Designing a nanobody against a barstar domain-containing protein

The target is a barstar (barnase inhibitor) domain-containing protein from Pseudomonadota: MREFIIDCSEFNDEADFWAAYLSTTQPEGAQLFGRNFDALWDALSAGGPGWPGECVLRFVNTDVLRRWQDGNFYRTLQKIALDSRTIAIHMD

The starting nanobody, numbered sequentially along its chain, is: QVQLQESGGGLVQAGGSLRLSCAVSGIKASDVFSYWYRQAPGKQRELVAIIRILGSISYADSAKGRFTISRDNTKNTVYLQMDNLKPEDTAVYYCNARRHFAAYWGQGTQVTVSS

All structures here are computed, and so is every verdict on whether a change strengthens, weakens or maintains binding; nothing is measured.

The first variant changes the nanobody's Arg52 to Tyr and Tyr59 to Thr, both in CDR2. Arg52 forms a salt bridge with target Asp42, hydrogen-bonds to the backbone of target Leu32 and packs against target Asp38, Ala39 and Asp42. Tyr59 only grazes that same leucine. The variant is predicted to bind much more weakly and has no reliable modelled pose, so the starting design remains the current lead. Losing a positive charge beside acidic residues is the likelier cause, though the two substitutions cannot be separated.

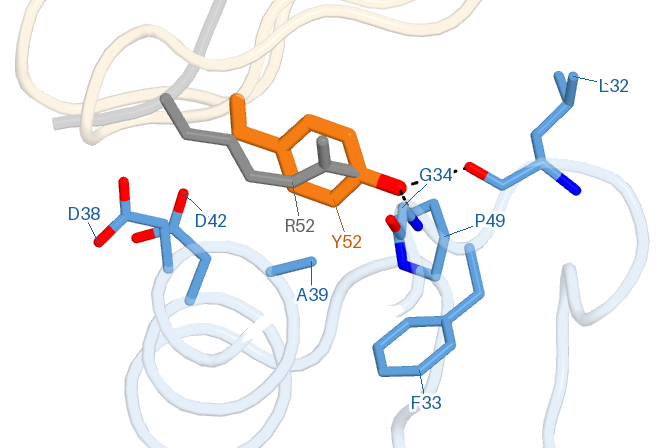
Arg52 to Tyr near target Leu32, Asp38, Ala39 and Asp42, with the old side chain gray, the new one orange and target residues blue. These views use one predicted model apiece and draw its polar contacts as dashes; the discussion ignores those that don't recur across predictions.

Leu54 to Pro alters a CDR2 residue that rests against target Asp38 and hydrogen-bonds to it through the backbone. Predicted binding is far weaker, with no dependable placement on the target. Proline has no amide hydrogen to donate and restricts the backbone, so it probably disturbs the loop's fit around the aspartate.

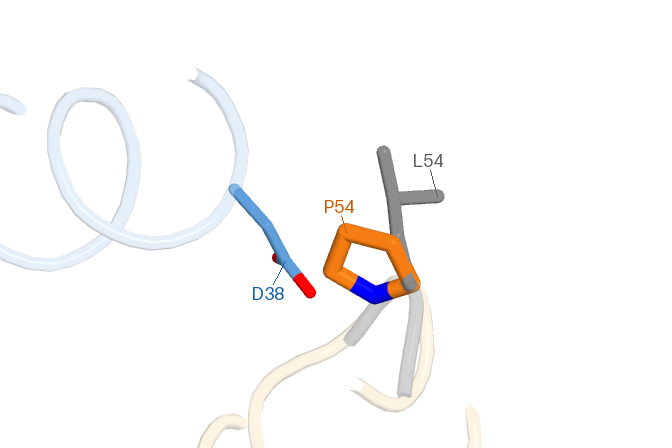
Leu54 to Pro, overlaid on the earlier design's pose, beside target Asp38.

In CDR1, Tyr35 hydrogen-bonds to target Asp42 and packs against target Pro49. Changing Tyr35 to Phe gives a variant predicted to bind much more weakly, its position on the target uncertain. The ring survives and only the hydroxyl is removed, which suggests that the hydrogen bond matters. A carboxylate covered by an interface generally needs polar partners to replace the water it loses.

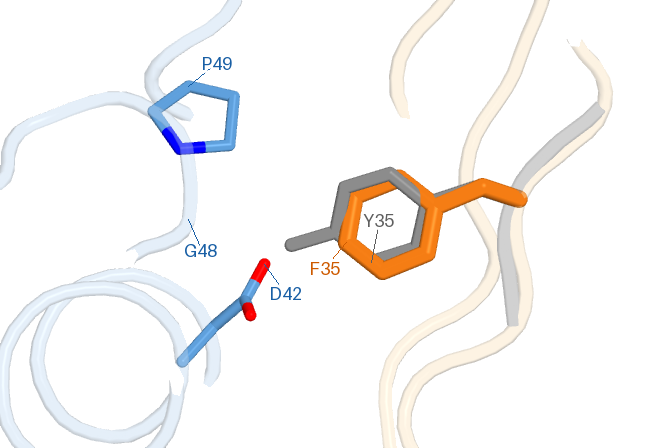
Tyr35 to Phe, overlaid on the earlier design's pose, with target Asp42, Gly48 and Pro49.

Arg52 to Gly, made alone, removes the side chain that pairs with target Asp42 and reaches the backbone of target Leu32. This variant is predicted to bind far more weakly, and no convincing complex emerges. With nothing else changed, the loss belongs to position 52. Glycine supplies neither charge nor packing, and it may also loosen the loop.

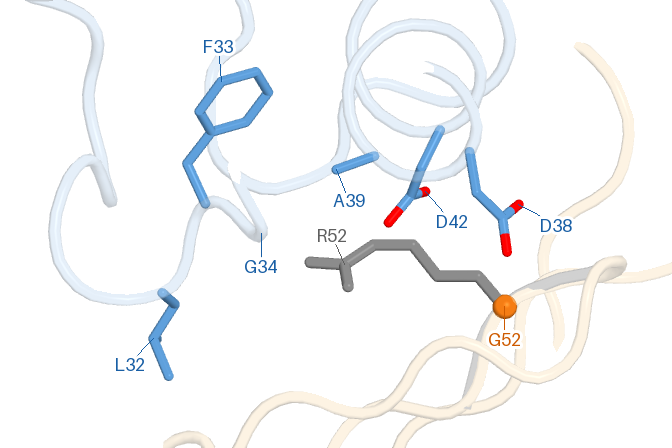
Arg52 to Gly, overlaid on the earlier design's pose, with target Leu32, Asp38, Ala39 and Asp42.

Next comes Ile50 to His, at a CDR2 residue that packs against target Pro49. Binding is expected to be much weaker, and the pose is unreliable. A proline ring offers a nonpolar surface, which a branched aliphatic side chain plausibly fits better than a flat, polar imidazole.

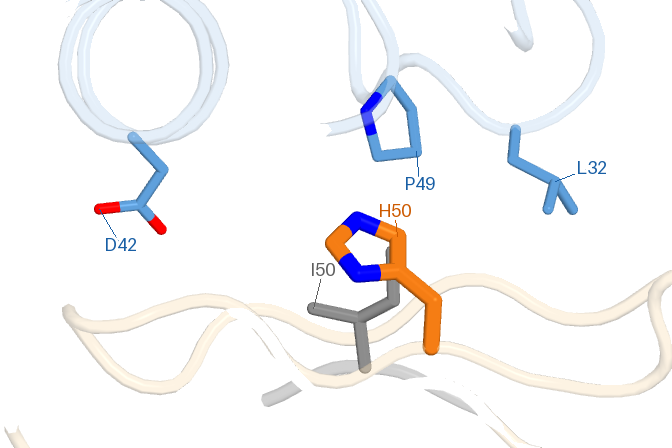
Ile50 to His near target Leu32, Asp42 and Pro49.

Arg52 to Phe is combined with Leu54 to Lys. The arginine holds the salt bridge to target Asp42, while the leucine lies against target Asp38. The pair is predicted to bind far more weakly, without a trustworthy pose. Either substitution could be responsible, but a positive charge two residues along evidently does not make up for what is lost.

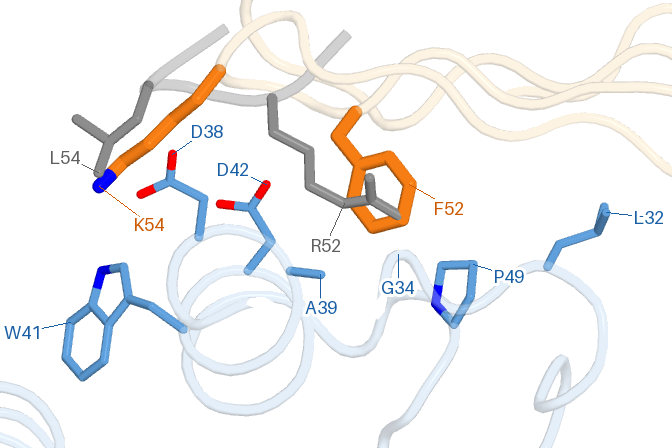
Arg52 to Phe and Leu54 to Lys, with target Leu32, Asp38, Trp41 and Asp42.

The nanobody's Ile53 packs against Trp41 on a target helix. With Ile53 to His, predicted binding becomes much weaker and the arrangement of the two proteins is left in doubt. Histidine can stack on tryptophan in principle, but this spot seems to prefer the shape and nonpolar character of isoleucine.

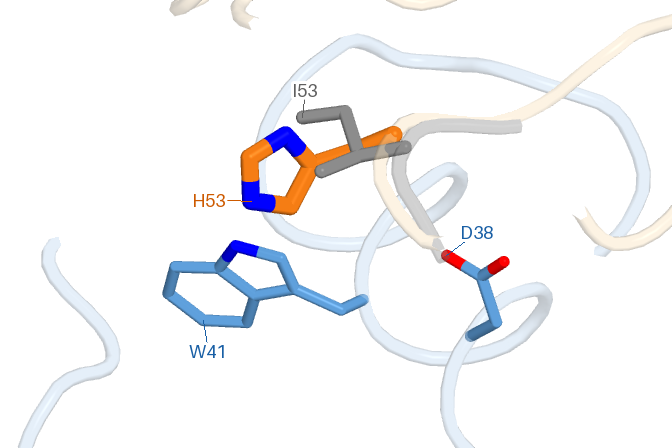
Ile53 to His beside target Asp38 and Trp41.

Leu54 to Arg puts a positive side chain on a residue that touches target Asp38 by packing and a backbone hydrogen bond. The variant is predicted to bind much more weakly and cannot be placed with confidence. Unlike proline, arginine keeps its amide hydrogen, so the backbone bond cannot be the whole story. The results with proline, lysine and arginine are all consistent with leucine's nonpolar packing helping to seat the loop.

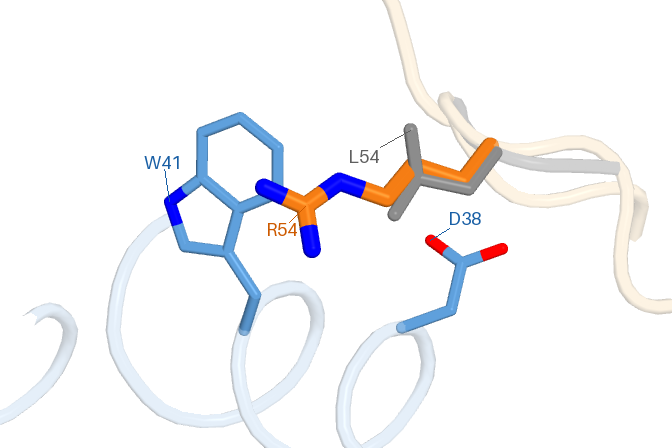
Leu54 to Arg, overlaid on the earlier design's pose, with target Asp38 and Trp41.

Ser56, further along CDR2, sits against target Asp38 and hydrogen-bonds to it through both backbone and side chain. Ser56 to Tyr is predicted to bind far more weakly, again with no settled pose. Tyrosine also has a hydroxyl, but holds it beyond a bulky ring, probably too far out to serve the aspartate.

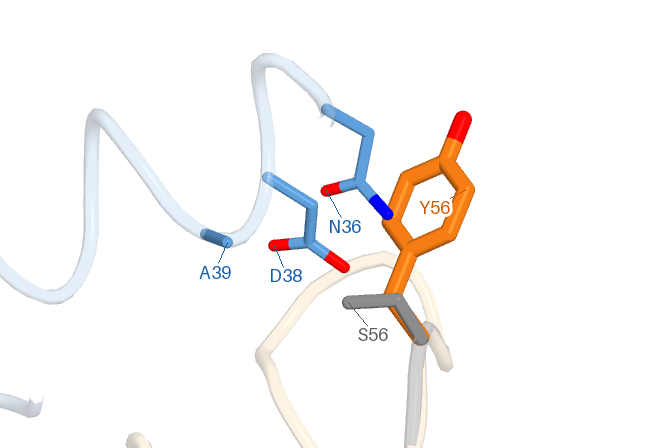
Ser56 to Tyr, overlaid on the earlier design's pose, with target Asn36, Asp38 and Ala39.

Phe101 to Gln takes us to CDR3. The phenylalanine packs against target Ser45, Ala46, Gly47, Trp51 and Thr86, and its backbone hydrogen-bonds to that of target Ser45. This variant is predicted to bind more tightly and becomes the current lead. Gln101 only brushes target Ser45, Arg85 and Thr86, so the contacts do not explain the gain. Perhaps a flexible polar side chain is easier to accommodate beside these polar residues.

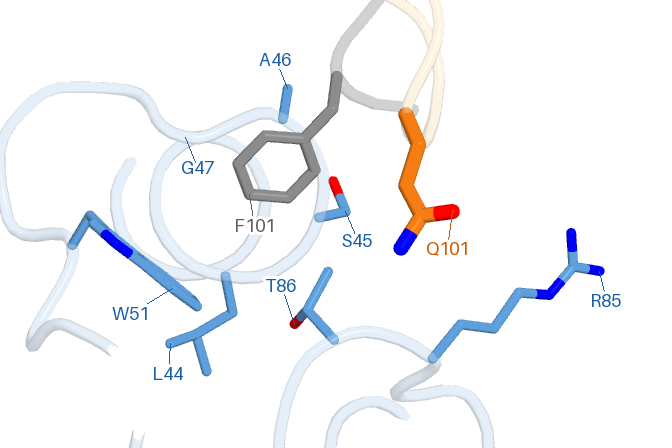
Phe101 to Gln with target Ser45, Ala46, Gly47, Trp51, Arg85 and Thr86.

On the design carrying Gln101, Ile50 to Thr is paired with Arg52 to Lys. The isoleucine covers target Pro49, and the arginine links target Asp42 with the backbone of target Leu32. The prediction is for much weaker binding than the current lead, with no credible pose. Threonine is smaller and more polar than isoleucine, while lysine keeps the charge but lacks arginine's broad hydrogen-bonding group. Either or both may be at fault.

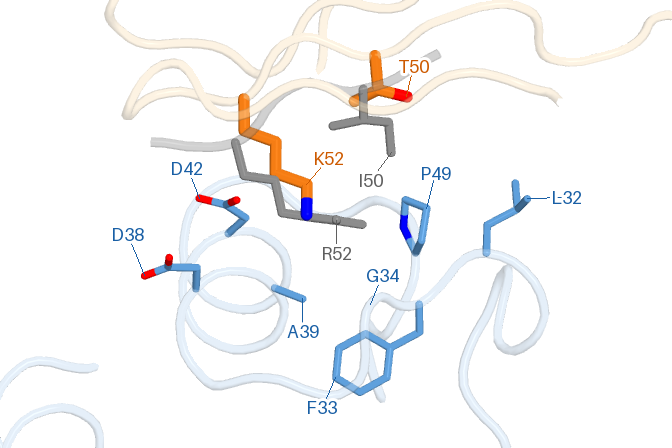
Ile50 to Thr and Arg52 to Lys, with target Leu32, Asp38, Asp42 and Pro49.

Asp31 to Glu lengthens an acidic CDR1 side chain that has no persistent contact with the target. The variant is predicted to bind about as well as the current lead, and the substitution is not kept. Glu31 makes no lasting contact either, so a conservative exchange here probably leaves the interface undisturbed.

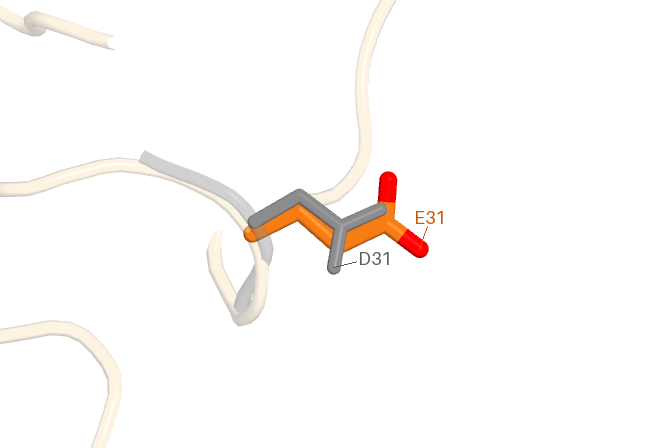
Asp31 to Glu, with no target residue close enough to be drawn.

Phe33 to Tyr is made together with Arg52 to Lys. Phe33, in CDR1, packs against target Trp41, Asp42 and Ala46, and Arg52 forms its salt bridge to the same aspartate. Binding is predicted to be far weaker, and the modelled complex is doubtful. The added hydroxyl may crowd the helix surface. Lysine at 52 is common to this variant and the Thr50 variant, hinting that charge alone is insufficient, but it is not tested by itself.

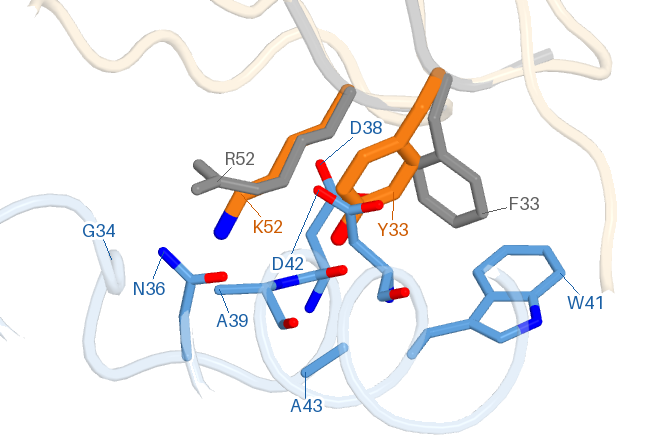
Phe33 to Tyr and Arg52 to Lys, overlaid on the earlier design's pose, with target Asp38, Ala39, Trp41 and Asp42.

Another variant joins Arg52 to Trp with Gln101 to Phe, replacing the salt-bridge partner of target Asp42 and the glutamine that lightly touches target Ser45, Arg85 and Thr86. It is predicted to bind much more weakly and finds no reliable pose. The return to Phe101 undoes an earlier gain, but the starting design is posed with that residue, so tryptophan is the stronger suspect. Like the other aromatics tried at 52, it cannot offer a salt bridge.

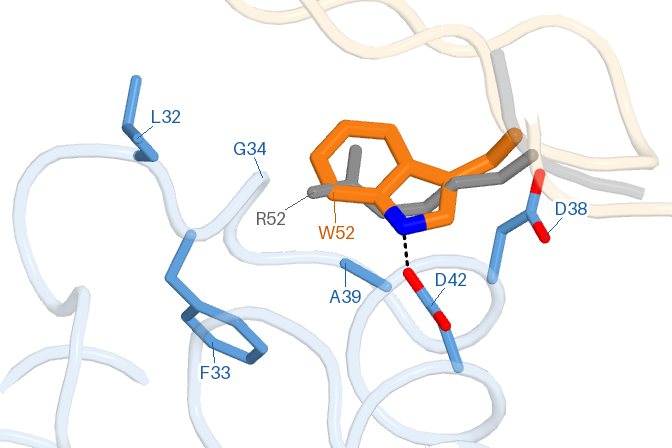
Arg52 to Trp with target Leu32, Asp38, Ala39 and Asp42.

Tyr59 to Arg and Ala103 to Gln are introduced together. Tyr59 makes only glancing contact with target Leu32, and Ala103, in CDR3, has no regular partner on the target. The variant is predicted to bind more tightly, and it becomes the current lead with both substitutions added to Gln101. Arg59 still just skims target Leu32, Gln103 lightly touches target Ala46, and the nanobody's His100 now packs against target Arg85. Extra positive charge might suit an acidic target, or CDR3 might settle differently, but neither substitution can be credited alone.

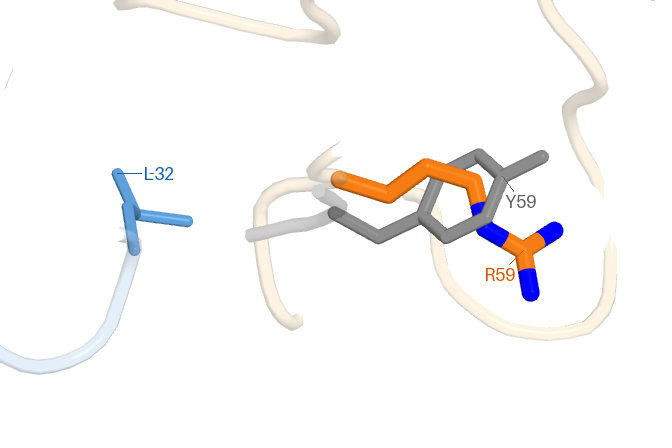
Tyr59 to Arg beside target Leu32.

His100 to Gly removes the CDR3 side chain that now lies against target Arg85. Tighter binding is predicted, and Gly100 is carried into the current lead. The glycine makes only faint contact with target Ser45 and Ala46, so new packing does not account for the result. Its backbone freedom may let the loop relax, or histidine may have been an awkward neighbour for the arginine.

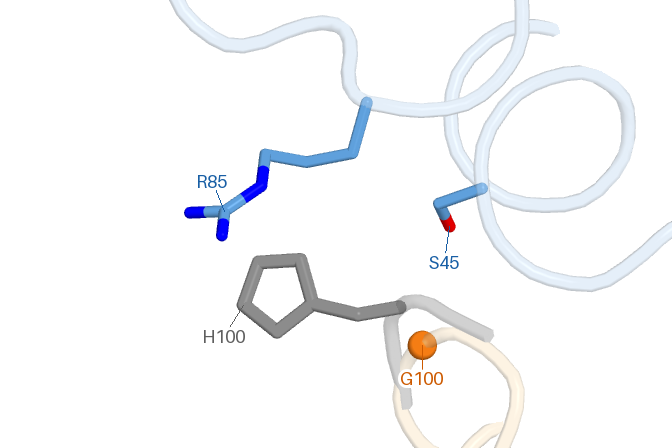
His100 to Gly with target Ser45 and Arg85.

Ser56 to Ile replaces the serine whose hydroxyl and backbone both hydrogen-bond to target Asp38. Compared with the current lead, it is predicted to bind far more weakly, and its pose is uncertain. Isoleucine, like tyrosine, adds bulk and takes away the hydroxyl close to the backbone. Together they suggest that this position needs a small hydrogen-bond donor.

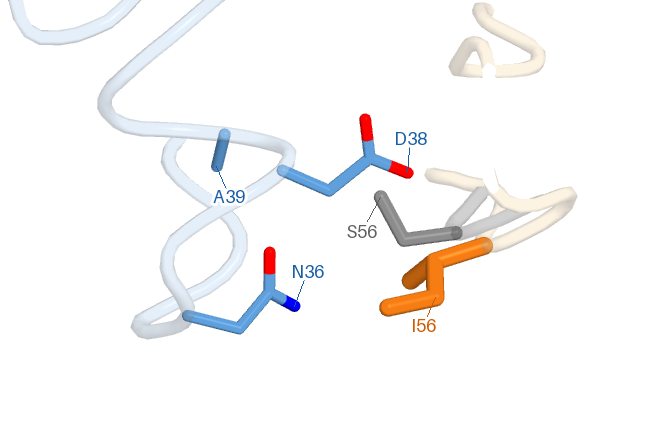
Ser56 to Ile, overlaid on the earlier design's pose, with target Asn36, Asp38 and Ala39.

Phe33 to Pro changes the nanobody's aromatic residue that rests on target Trp41, Asp42 and Ala46. The variant is predicted to bind much more weakly, with no dependable pose, and is set aside. Proline covers far less of the helix and may distort CDR1. The Tyr33 variant also fits a need for phenylalanine's particular shape, although its accompanying lysine clouds that comparison.

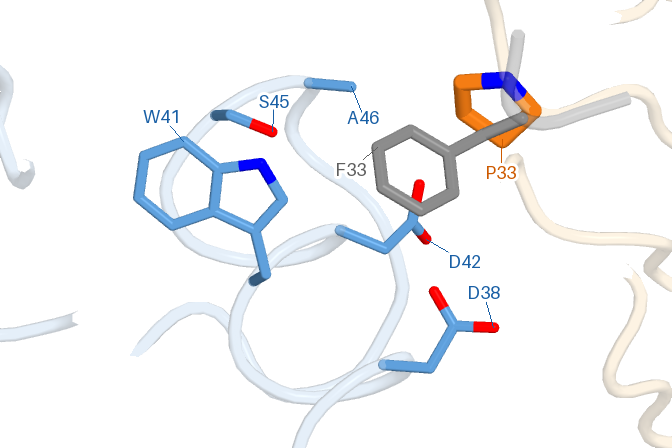
Phe33 to Pro with target Trp41, Asp42, Ser45 and Ala46.

The best design overall carries Tyr59 to Arg, His100 to Gly, Phe101 to Gln and Ala103 to Gln. It is predicted to bind much more tightly than the starting nanobody, and its interface is modelled with confidence. Its sequence is: QVQLQESGGGLVQAGGSLRLSCAVSGIKASDVFSYWYRQAPGKQRELVAIIRILGSISRADSAKGRFTISRDNTKNTVYLQMDNLKPEDTAVYYCNARRGQAQYWGQGTQVTVSS

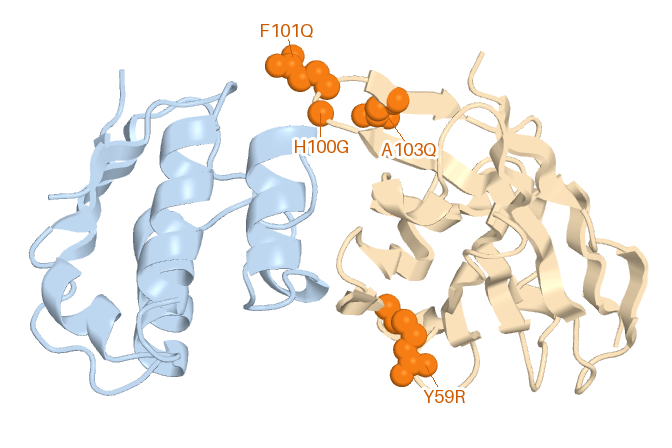
The whole final complex, with the target pale blue, the nanobody pale orange and the side chains that differ from the start as orange spheres.

The predictions favor a binder built around the target's helical Asp38, Trp41 and Asp42. Target Asp42 is best met by the nanobody's Arg52, which also reaches the backbone of target Leu32, and by the hydroxyl of Tyr35. Target Asp38 takes hydrogen bonds from the backbone of nanobody residues 53 to 56 and from the small side chain of Ser56. Nonpolar packing surrounds these bonds: the nanobody's Phe33, Ile53 and Leu54 lie on target Trp41, and its Ile50 and Tyr35 on target Pro49. At the edges, nanobody Ser58 and Arg98 hydrogen-bond to the backbones of target Leu32 and Ala46 respectively, though neither is varied here.

The predictions argue against replacing the nanobody's Arg52, removing the Tyr35 hydroxyl, enlarging Ser56, putting proline at 33 or 54, or placing polar or charged side chains at 50, 53 and 54. They favor change at the margins instead: glycine at 100 and glutamine at 101 in place of ring side chains, and Arg59 together with Gln103. Against this target, the computed gains come from keeping the central contacts and adjusting their surroundings, even when an adjustment gives up contact.